Minibinder variants against an SCP2 domain-containing protein

The target is an SCP2 domain-containing protein from Actinomycetota.

Target sequence: MPYFEDIDVFYDLLVGVFDELMQDPAIRQKALDSSLLVQFVYREPEGEYWIDCRGDEVKVYPGGPPEEMTPDAVMTMELDTAHAFWCGQLNLLGALSSGEIEAEGSMPRLLKMLPVIKPAYAVYIKLLGEKGLEDLIIEEEED

Starting binder sequence: QLSELEVDEKLLKAADESADNEELKNIKDPKAFQIFVPVAIESVKAGLTAKQLLATYEKRLRAAQ

Computed backbone of the complex, before any changes:
């Protein structure tokens, strides 16, 4: 059974994560320094989520952008994999090495997102609790 | 031994030094991405330059084809 039957719930969680992260000027600037337009492609259920760091503000597009765009990088994974990742249970570099997350596009720009990703784990877990989704929190036995 | 944070910092530096590299800025094959990541981690842990990292990556990419 997938963690999310309704992908809109996952989209709302990620919107909340980035809304909170962008309140920190240092994290916001690191995202903008990447100049990255990244597309996340999800399977089971199918969906997509875009992050646009190319301008002077970070924009997110749950379900896809309002117009056709060419991404700098594409990240493809099962939705359950994405959930485990945002719970901090799946290291990005490890997942890329194993192929659990498939990527194409700009390697240097994708790596520049590393400092934005790690602060996001605690925010994602916090939002799961606030939205009554604490049963979806994945806990590591050696945590 | 390098912590995860120290590895990430070195990877960010390598990303800056290779930002305009033609082979890295538009990788079309996810298998090439899979090869690059462990090479990059191994290279920064060994104290290699971005140039040496790239040479190792290219060698492994050729061997996988």
């Amino acid at each position: 059974m997938p963690y999310f039957e309704d992908i809109d719930v996952f989209y709302d969680l990620l919107v909340g994560v980035f809304d909170e992260l962008m309140q920190d000027p240092a994290i916001r600037q690191k995202a903008l320094d990447s100049s990255l337009l990244v597309q996340f492609v999800y399977r089971e259920p199918e969906g997509e989520y875009w992050i646009d760091c190319r301008g002077d503000e970070v924009k997110v597009y749950p379900g896809g952008p309002p117009e056709e765009m060419t991404p700098d990088a594409v990240m493809t994974m099962e939705l359950d994999t994405a959930h485990a990742f945002w719970c901090g249970q799946l290291n990005l570099l490890g997942a890329l090495s194993s192929g659990e997350i498939e990527a194409e596009g700009s390697m240097p720009r994708l790596l520049k997102m590393l400092p934005v990703i790690k602060p996001a784990y605690a925010v994602y877990i916090k939002l799961l609790g606030e939205k009554g989704l604490e049963d979806l929190i994945i806990e590591e036995e050696e945590d | 031994q390098l912590s995860e944070l120290e590895v990430d910092e070195k990877l960010l530096k390598a990303a800056d030094e290779s930002a305009d590299n033609e082979e890295l800025k538009n990788i079309k094959d996810p298998k090439a991405f899979q090869i690059f990541v462990p090479v990059a981690i191994e290279s920064v842990k060994a104290g290699l330059t971005a140039k040496q990292l790239l040479a190792t990556y290219e060698k492994r990419l050729r061997a996988a084809q």

All structures and binding changes described here are computed predictions, not measurements.

Q: With the starting binder as the baseline, does mutating its aspartate 29 to tryptophan make it bind less or more avidly?

A: Far less avidly, the prediction says. Asp29 sits in a binder loop and only grazes target Ala103. The variant cannot be placed reliably on the target, so no contacts explain the loss.

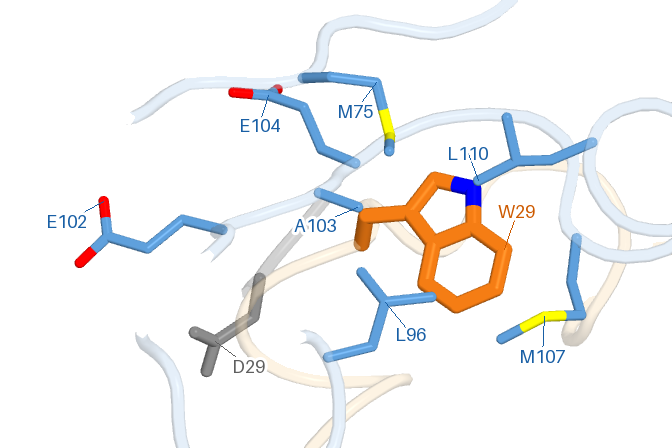
Aspartate 29 (gray) to tryptophan (orange), overlaid on the earlier pose, with target residues including Glu102, Ala103 and Glu104 in blue. Throughout, dashed lines are the polar contacts of just the one model drawn; the text counts only contacts that most of the models share.

Q: What consequence do aspartate 8 to glutamate and aspartate 16 to glutamate have for binding?

A: Little is predicted, and the baseline stays. In the binder's first helix, Glu8 still meets target Leu114 and Lys118, while Glu16 loses the salt bridge to target Lys112. Binder Glu4 also loses its bridge to target Lys118, suggesting that these charge pairs are dispensable.

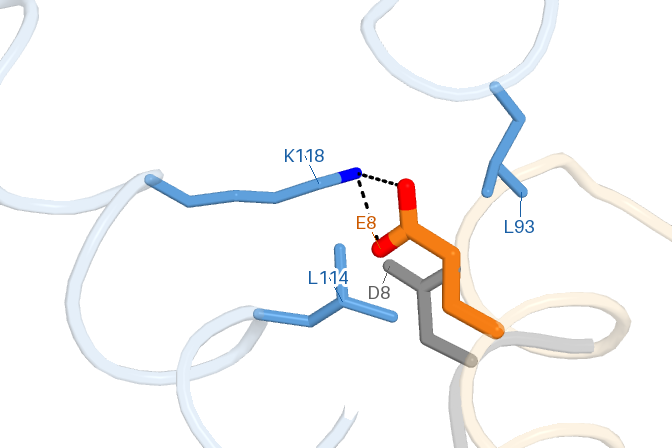
Aspartate 8 to glutamate, with target Leu93, Leu114 and Lys118.

Q: What do aspartate 8 to glutamine and alanine 19 to serine do to affinity?

A: They leave predicted affinity about the same, and neither is kept. Neutral Gln8 gives up the salt bridge to target Lys118 but still rests against target Leu114. In the binder's loop, Ser19 skims target Pro108 as alanine does.

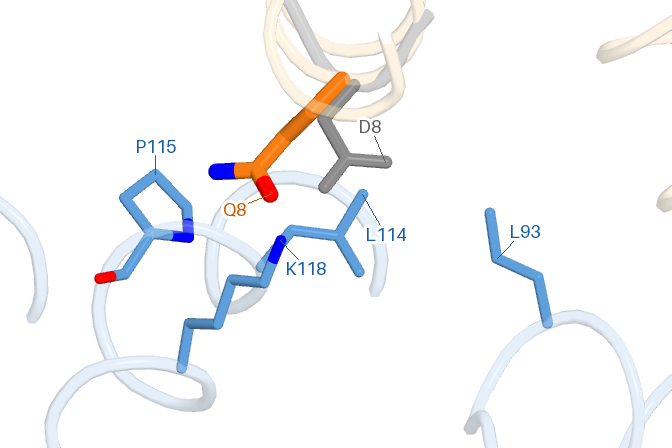
Aspartate 8 to glutamine, with target Leu114, Pro115 and Lys118.

Q: How does the lysine 25 to asparagine variant bind compared with the baseline?

A: It is predicted to bind far more tightly and becomes the baseline. Lysine at this loop position only brushes target Gly105 and Ser106. Asparagine hydrogen-bonds to target Ser106 and lies against it and Pro108, so a short amide seems to fit where a long, flexible side chain finds little hold.

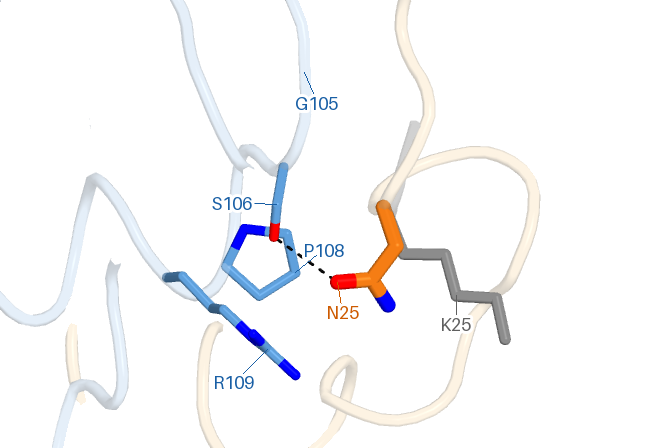
Lysine 25 to asparagine, with target Gly105, Ser106 and Pro108.

Q: What should aspartate 16 to tryptophan and alanine 19 to valine mean for target engagement?

A: Weaker engagement is expected, so both are dropped. Both new side chains lean on target Lys112, replacing a salt bridge with nonpolar contact. This round cannot tell which mutation is responsible.

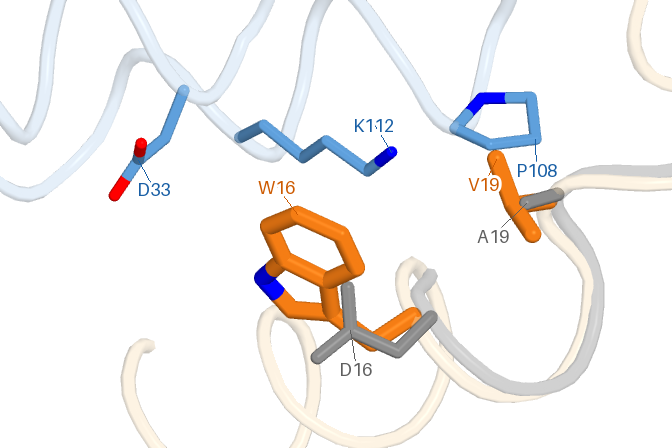
Aspartate 16 to tryptophan and alanine 19 to valine, with target Pro108 and Lys112.

Q: Does the variant with alanine 19 to serine and asparagine 25 to serine bind more tightly than the baseline?

A: No, far less tightly in the model. Both serines make only glancing contact, and the hydrogen bond to target Ser106 disappears. Since binder Ser19 is tolerated in an earlier pairing, the likelier cause is the shorter reach of Ser25.

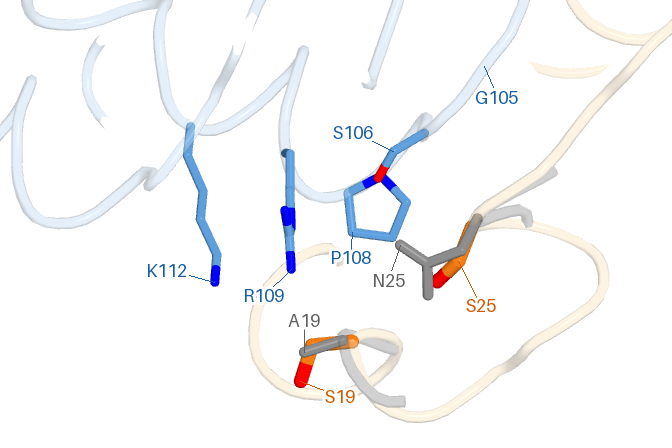
Alanine 19 to serine and asparagine 25 to serine, with target Ser106, Pro108 and Lys112.

Q: With phenylalanine 33 to threonine and valine 37 to tryptophan, does the binder hold on less or more avidly?

A: About as avidly, by prediction, so the baseline stands. In the binder's second helix, Thr33 hydrogen-bonds to the backbone of target Ala103 but loses target Glu104, Gly105 and Leu110. Trp37 keeps target Leu93 and Leu96 and adds Met107 and Leu111. Gains and losses may cancel.

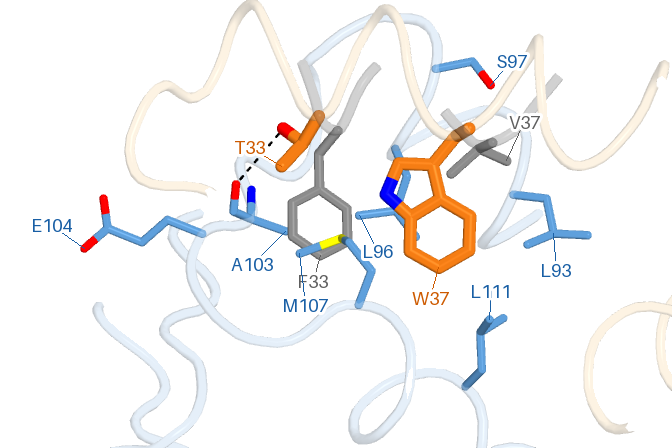
Phenylalanine 33 to threonine and valine 37 to tryptophan, with target Leu93, Ala103 and Met107.

Q: What happens to binding with aspartate 16 to tryptophan and alanine 19 to tryptophan?

A: Predicted binding becomes far weaker. The original residues form a salt bridge with target Lys112 and graze target Pro108, respectively. Two large rings may crowd this area, but no dependable bound structure is available to show it.

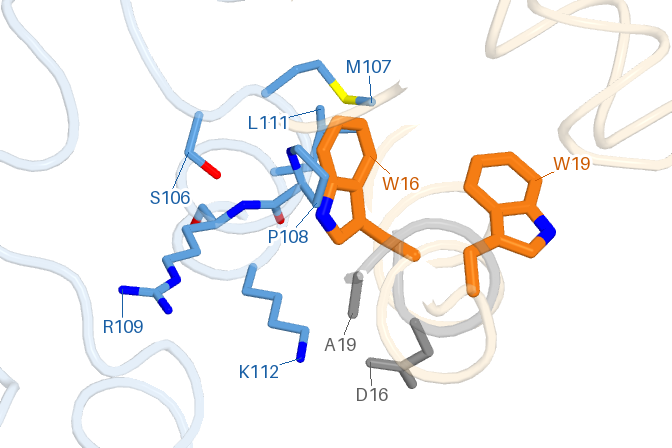
Aspartate 16 and alanine 19 to tryptophan, overlaid on the earlier pose, with target Pro108 and Lys112.

Q: What does phenylalanine 33 to alanine do to affinity?

A: It raises predicted affinity and joins the baseline. Alanine keeps contact with target Ala103 and Met107 while giving up the ring's other partners. Binder Ile27 now reaches target Met107, and binder Gln34 hydrogen-bonds to the backbone of target Ser98. Removing bulk may let these neighbours settle more comfortably.

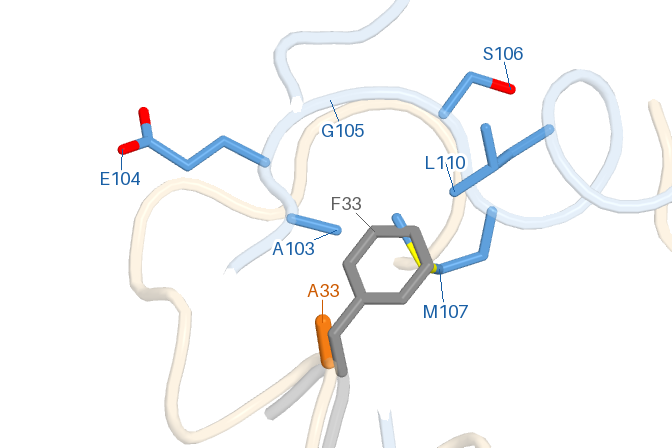
Phenylalanine 33 to alanine, with target Ala103, Met107 and Leu110.

Q: How does the leucine 11 to valine variant compare with the baseline?

A: It binds more weakly in the model and is set aside. From the first helix, leucine spans target Leu93 and Leu114, whereas the shorter valine reaches only Leu93. Binder Asp8 also loses target Leu114, and binder Ala15 loses target Leu111, so thinner packing plausibly costs this particular variant.

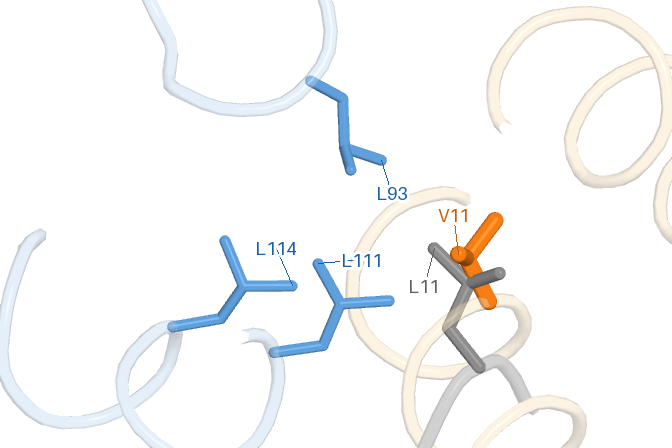
Leucine 11 to valine, with target Leu93, Leu111 and Leu114.

Q: What is the forecast for engagement with phenylalanine 36 to valine and proline 38 to glutamine?

A: Little change is expected, and the baseline holds. In the second helix, Gln38 keeps proline's contact with target Ser97 and adds a hydrogen bond to its backbone. Val36 retains target Met107 but loses Leu111, which may offset that gain.

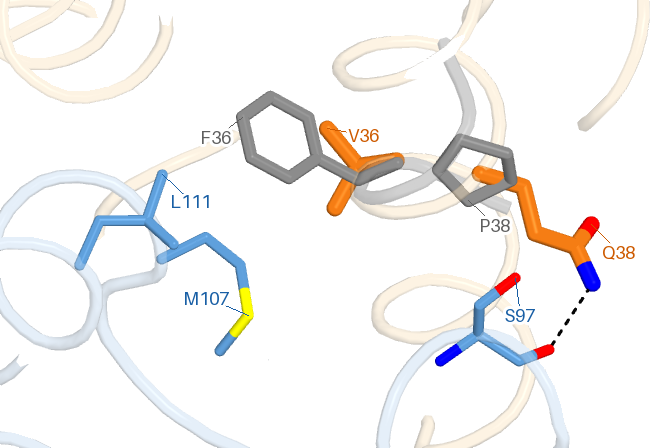
Phenylalanine 36 to valine and proline 38 to glutamine, with target Ser97, Met107 and Leu111.

Q: Does combining leucine 11 to valine with proline 38 to glutamine give tighter binding than the baseline?

A: Yes, tighter binding is predicted, and both carry forward. Val11 again loses target Leu114, while Gln38 bonds to the backbone of target Ser97. Binder Asp8 takes over from binder Glu4 in hydrogen-bonding to target Asn91. Because Val11 alone fares worse, glutamine makes the difference here, perhaps through its hydrogen bond or by suiting a helix better than proline.

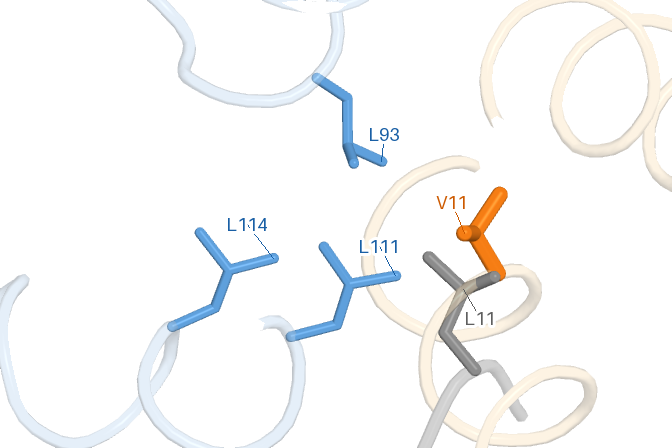
Leucine 11 to valine in the paired variant, with target Leu93, Leu111 and Leu114.

Q: Does the variant with isoleucine 27 to valine and alanine 33 to glycine bind less or more avidly?

A: Far less avidly, as computed. Val27 keeps its backbone hydrogen bond with target Gly105 and Gly33 gains one with target Ala103, but both lose target Met107 and the binder shifts position. Nonpolar cover for that methionine seems important, though neither mutation can be blamed separately.

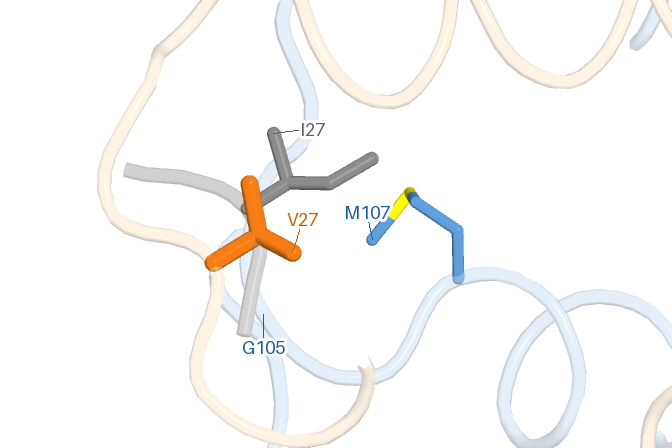
Isoleucine 27 to valine, with target Gly105 and Met107.

Q: What consequence does alanine 19 to valine have on its own?

A: Modelled binding becomes weaker. Either residue scarcely meets target Pro108. Binder Ala15 gains target Pro108 and Leu111 while binder Pro30 loses target Glu104, so the contacts offer no clear explanation.

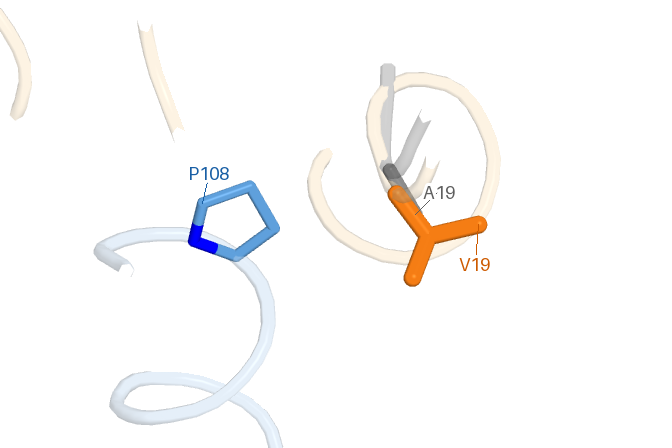
Alanine 19 to valine, with target Pro108.

Q: What do aspartate 16 to leucine and serine 18 to leucine do to affinity?

A: They raise computed affinity, and both enter the baseline. Leu16 lies against target Lys112 in place of the salt bridge, while Leu18, like serine, only skims target Pro108. Binder Asp8 regains target Leu114. Leucine may suit lysine's hydrocarbon stem and steady the first helix, but the two mutations' shares are unknown.

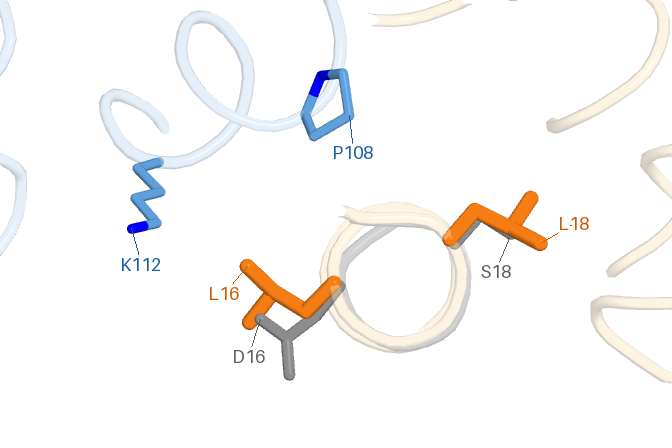
Aspartate 16 to leucine and serine 18 to leucine, with target Pro108 and Lys112.

Q: How does the binder fare with valine 11 to phenylalanine and isoleucine 27 to histidine?

A: It is predicted to bind far more weakly than the baseline. Val11 normally touches target Leu93, and Ile27 engages target Gly105 and Met107. Rings may fit poorly at either site, but the variant's placement is too uncertain to say.

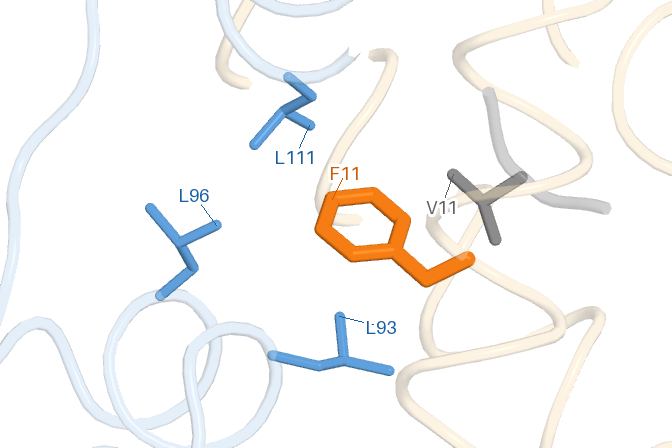
Valine 11 to phenylalanine, with target Leu93, Leu96 and Leu111.

Q: How should aspartate 8 to asparagine and asparagine 25 to serine affect engagement?

A: Weaker engagement is expected, and neither is kept. Asn8 trades target Leu114 and the hydrogen bond to Asn91 for contact with target Leu93. Ser25 again lacks the hydrogen bond to target Ser106, a loss that probably contributes in both rounds.

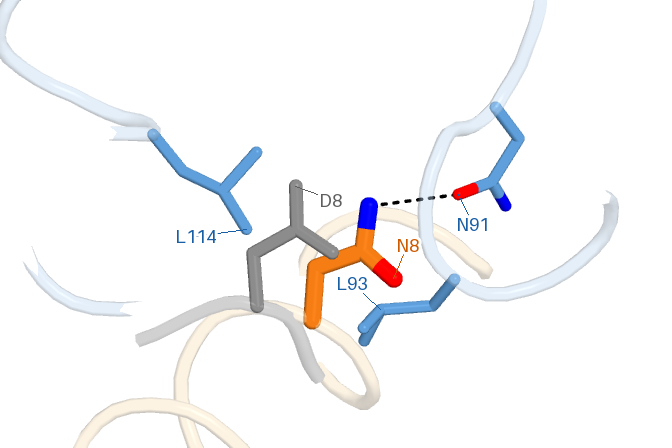
Aspartate 8 to asparagine, with target Asn91, Leu93 and Leu114.

The best design overall carries leucine 11 to valine, aspartate 16 to leucine, serine 18 to leucine, lysine 25 to asparagine, phenylalanine 33 to alanine and proline 38 to glutamine. Its interface is modelled with confidence, and its predicted binding is far stronger than the starting binder's.

Final sequence: QLSELEVDEKVLKAALELADNEELNNIKDPKAAQIFVQVAIESVKAGLTAKQLLATYEKRLRAAQ

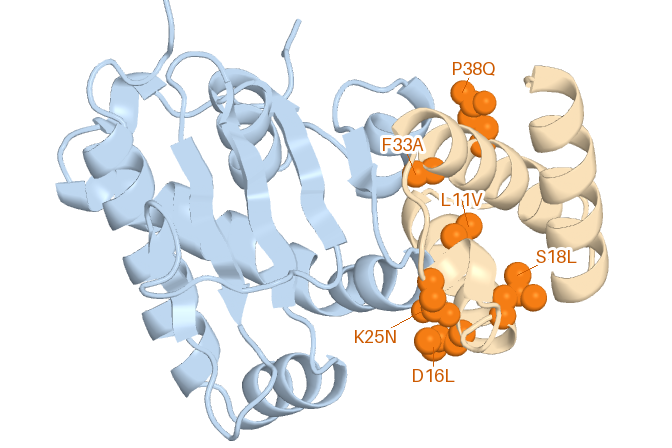
The final complex, with the target pale blue, the binder pale orange and side chains that differ from the start as orange spheres.

Against this target, the predictions favor a binder loop that follows target Gly105 to Pro108, with backbone hydrogen bonds from binder Leu24 and Ile27 and an asparagine at 25 bonding to target Ser106. Around target Met107 they favor nonpolar side chains: isoleucine at binder position 27 and a small alanine at 33. Binder glutamines at 34 and 38 suit the backbone of target Ser97, and binder Val11, Val37 and Ile41 cover target Leu93. Leucines at binder 16 and 18 do well as a pair, while salt bridges to target Lys112 and Lys118 appear optional.

In the binder, the predictions disfavor tryptophan at 29, lysine or serine at 25, valine at 19, and valine at 11 without Gln38. They also argue against three combinations: tryptophans at 16 and 19, Val27 with Gly33, and Phe11 with His27.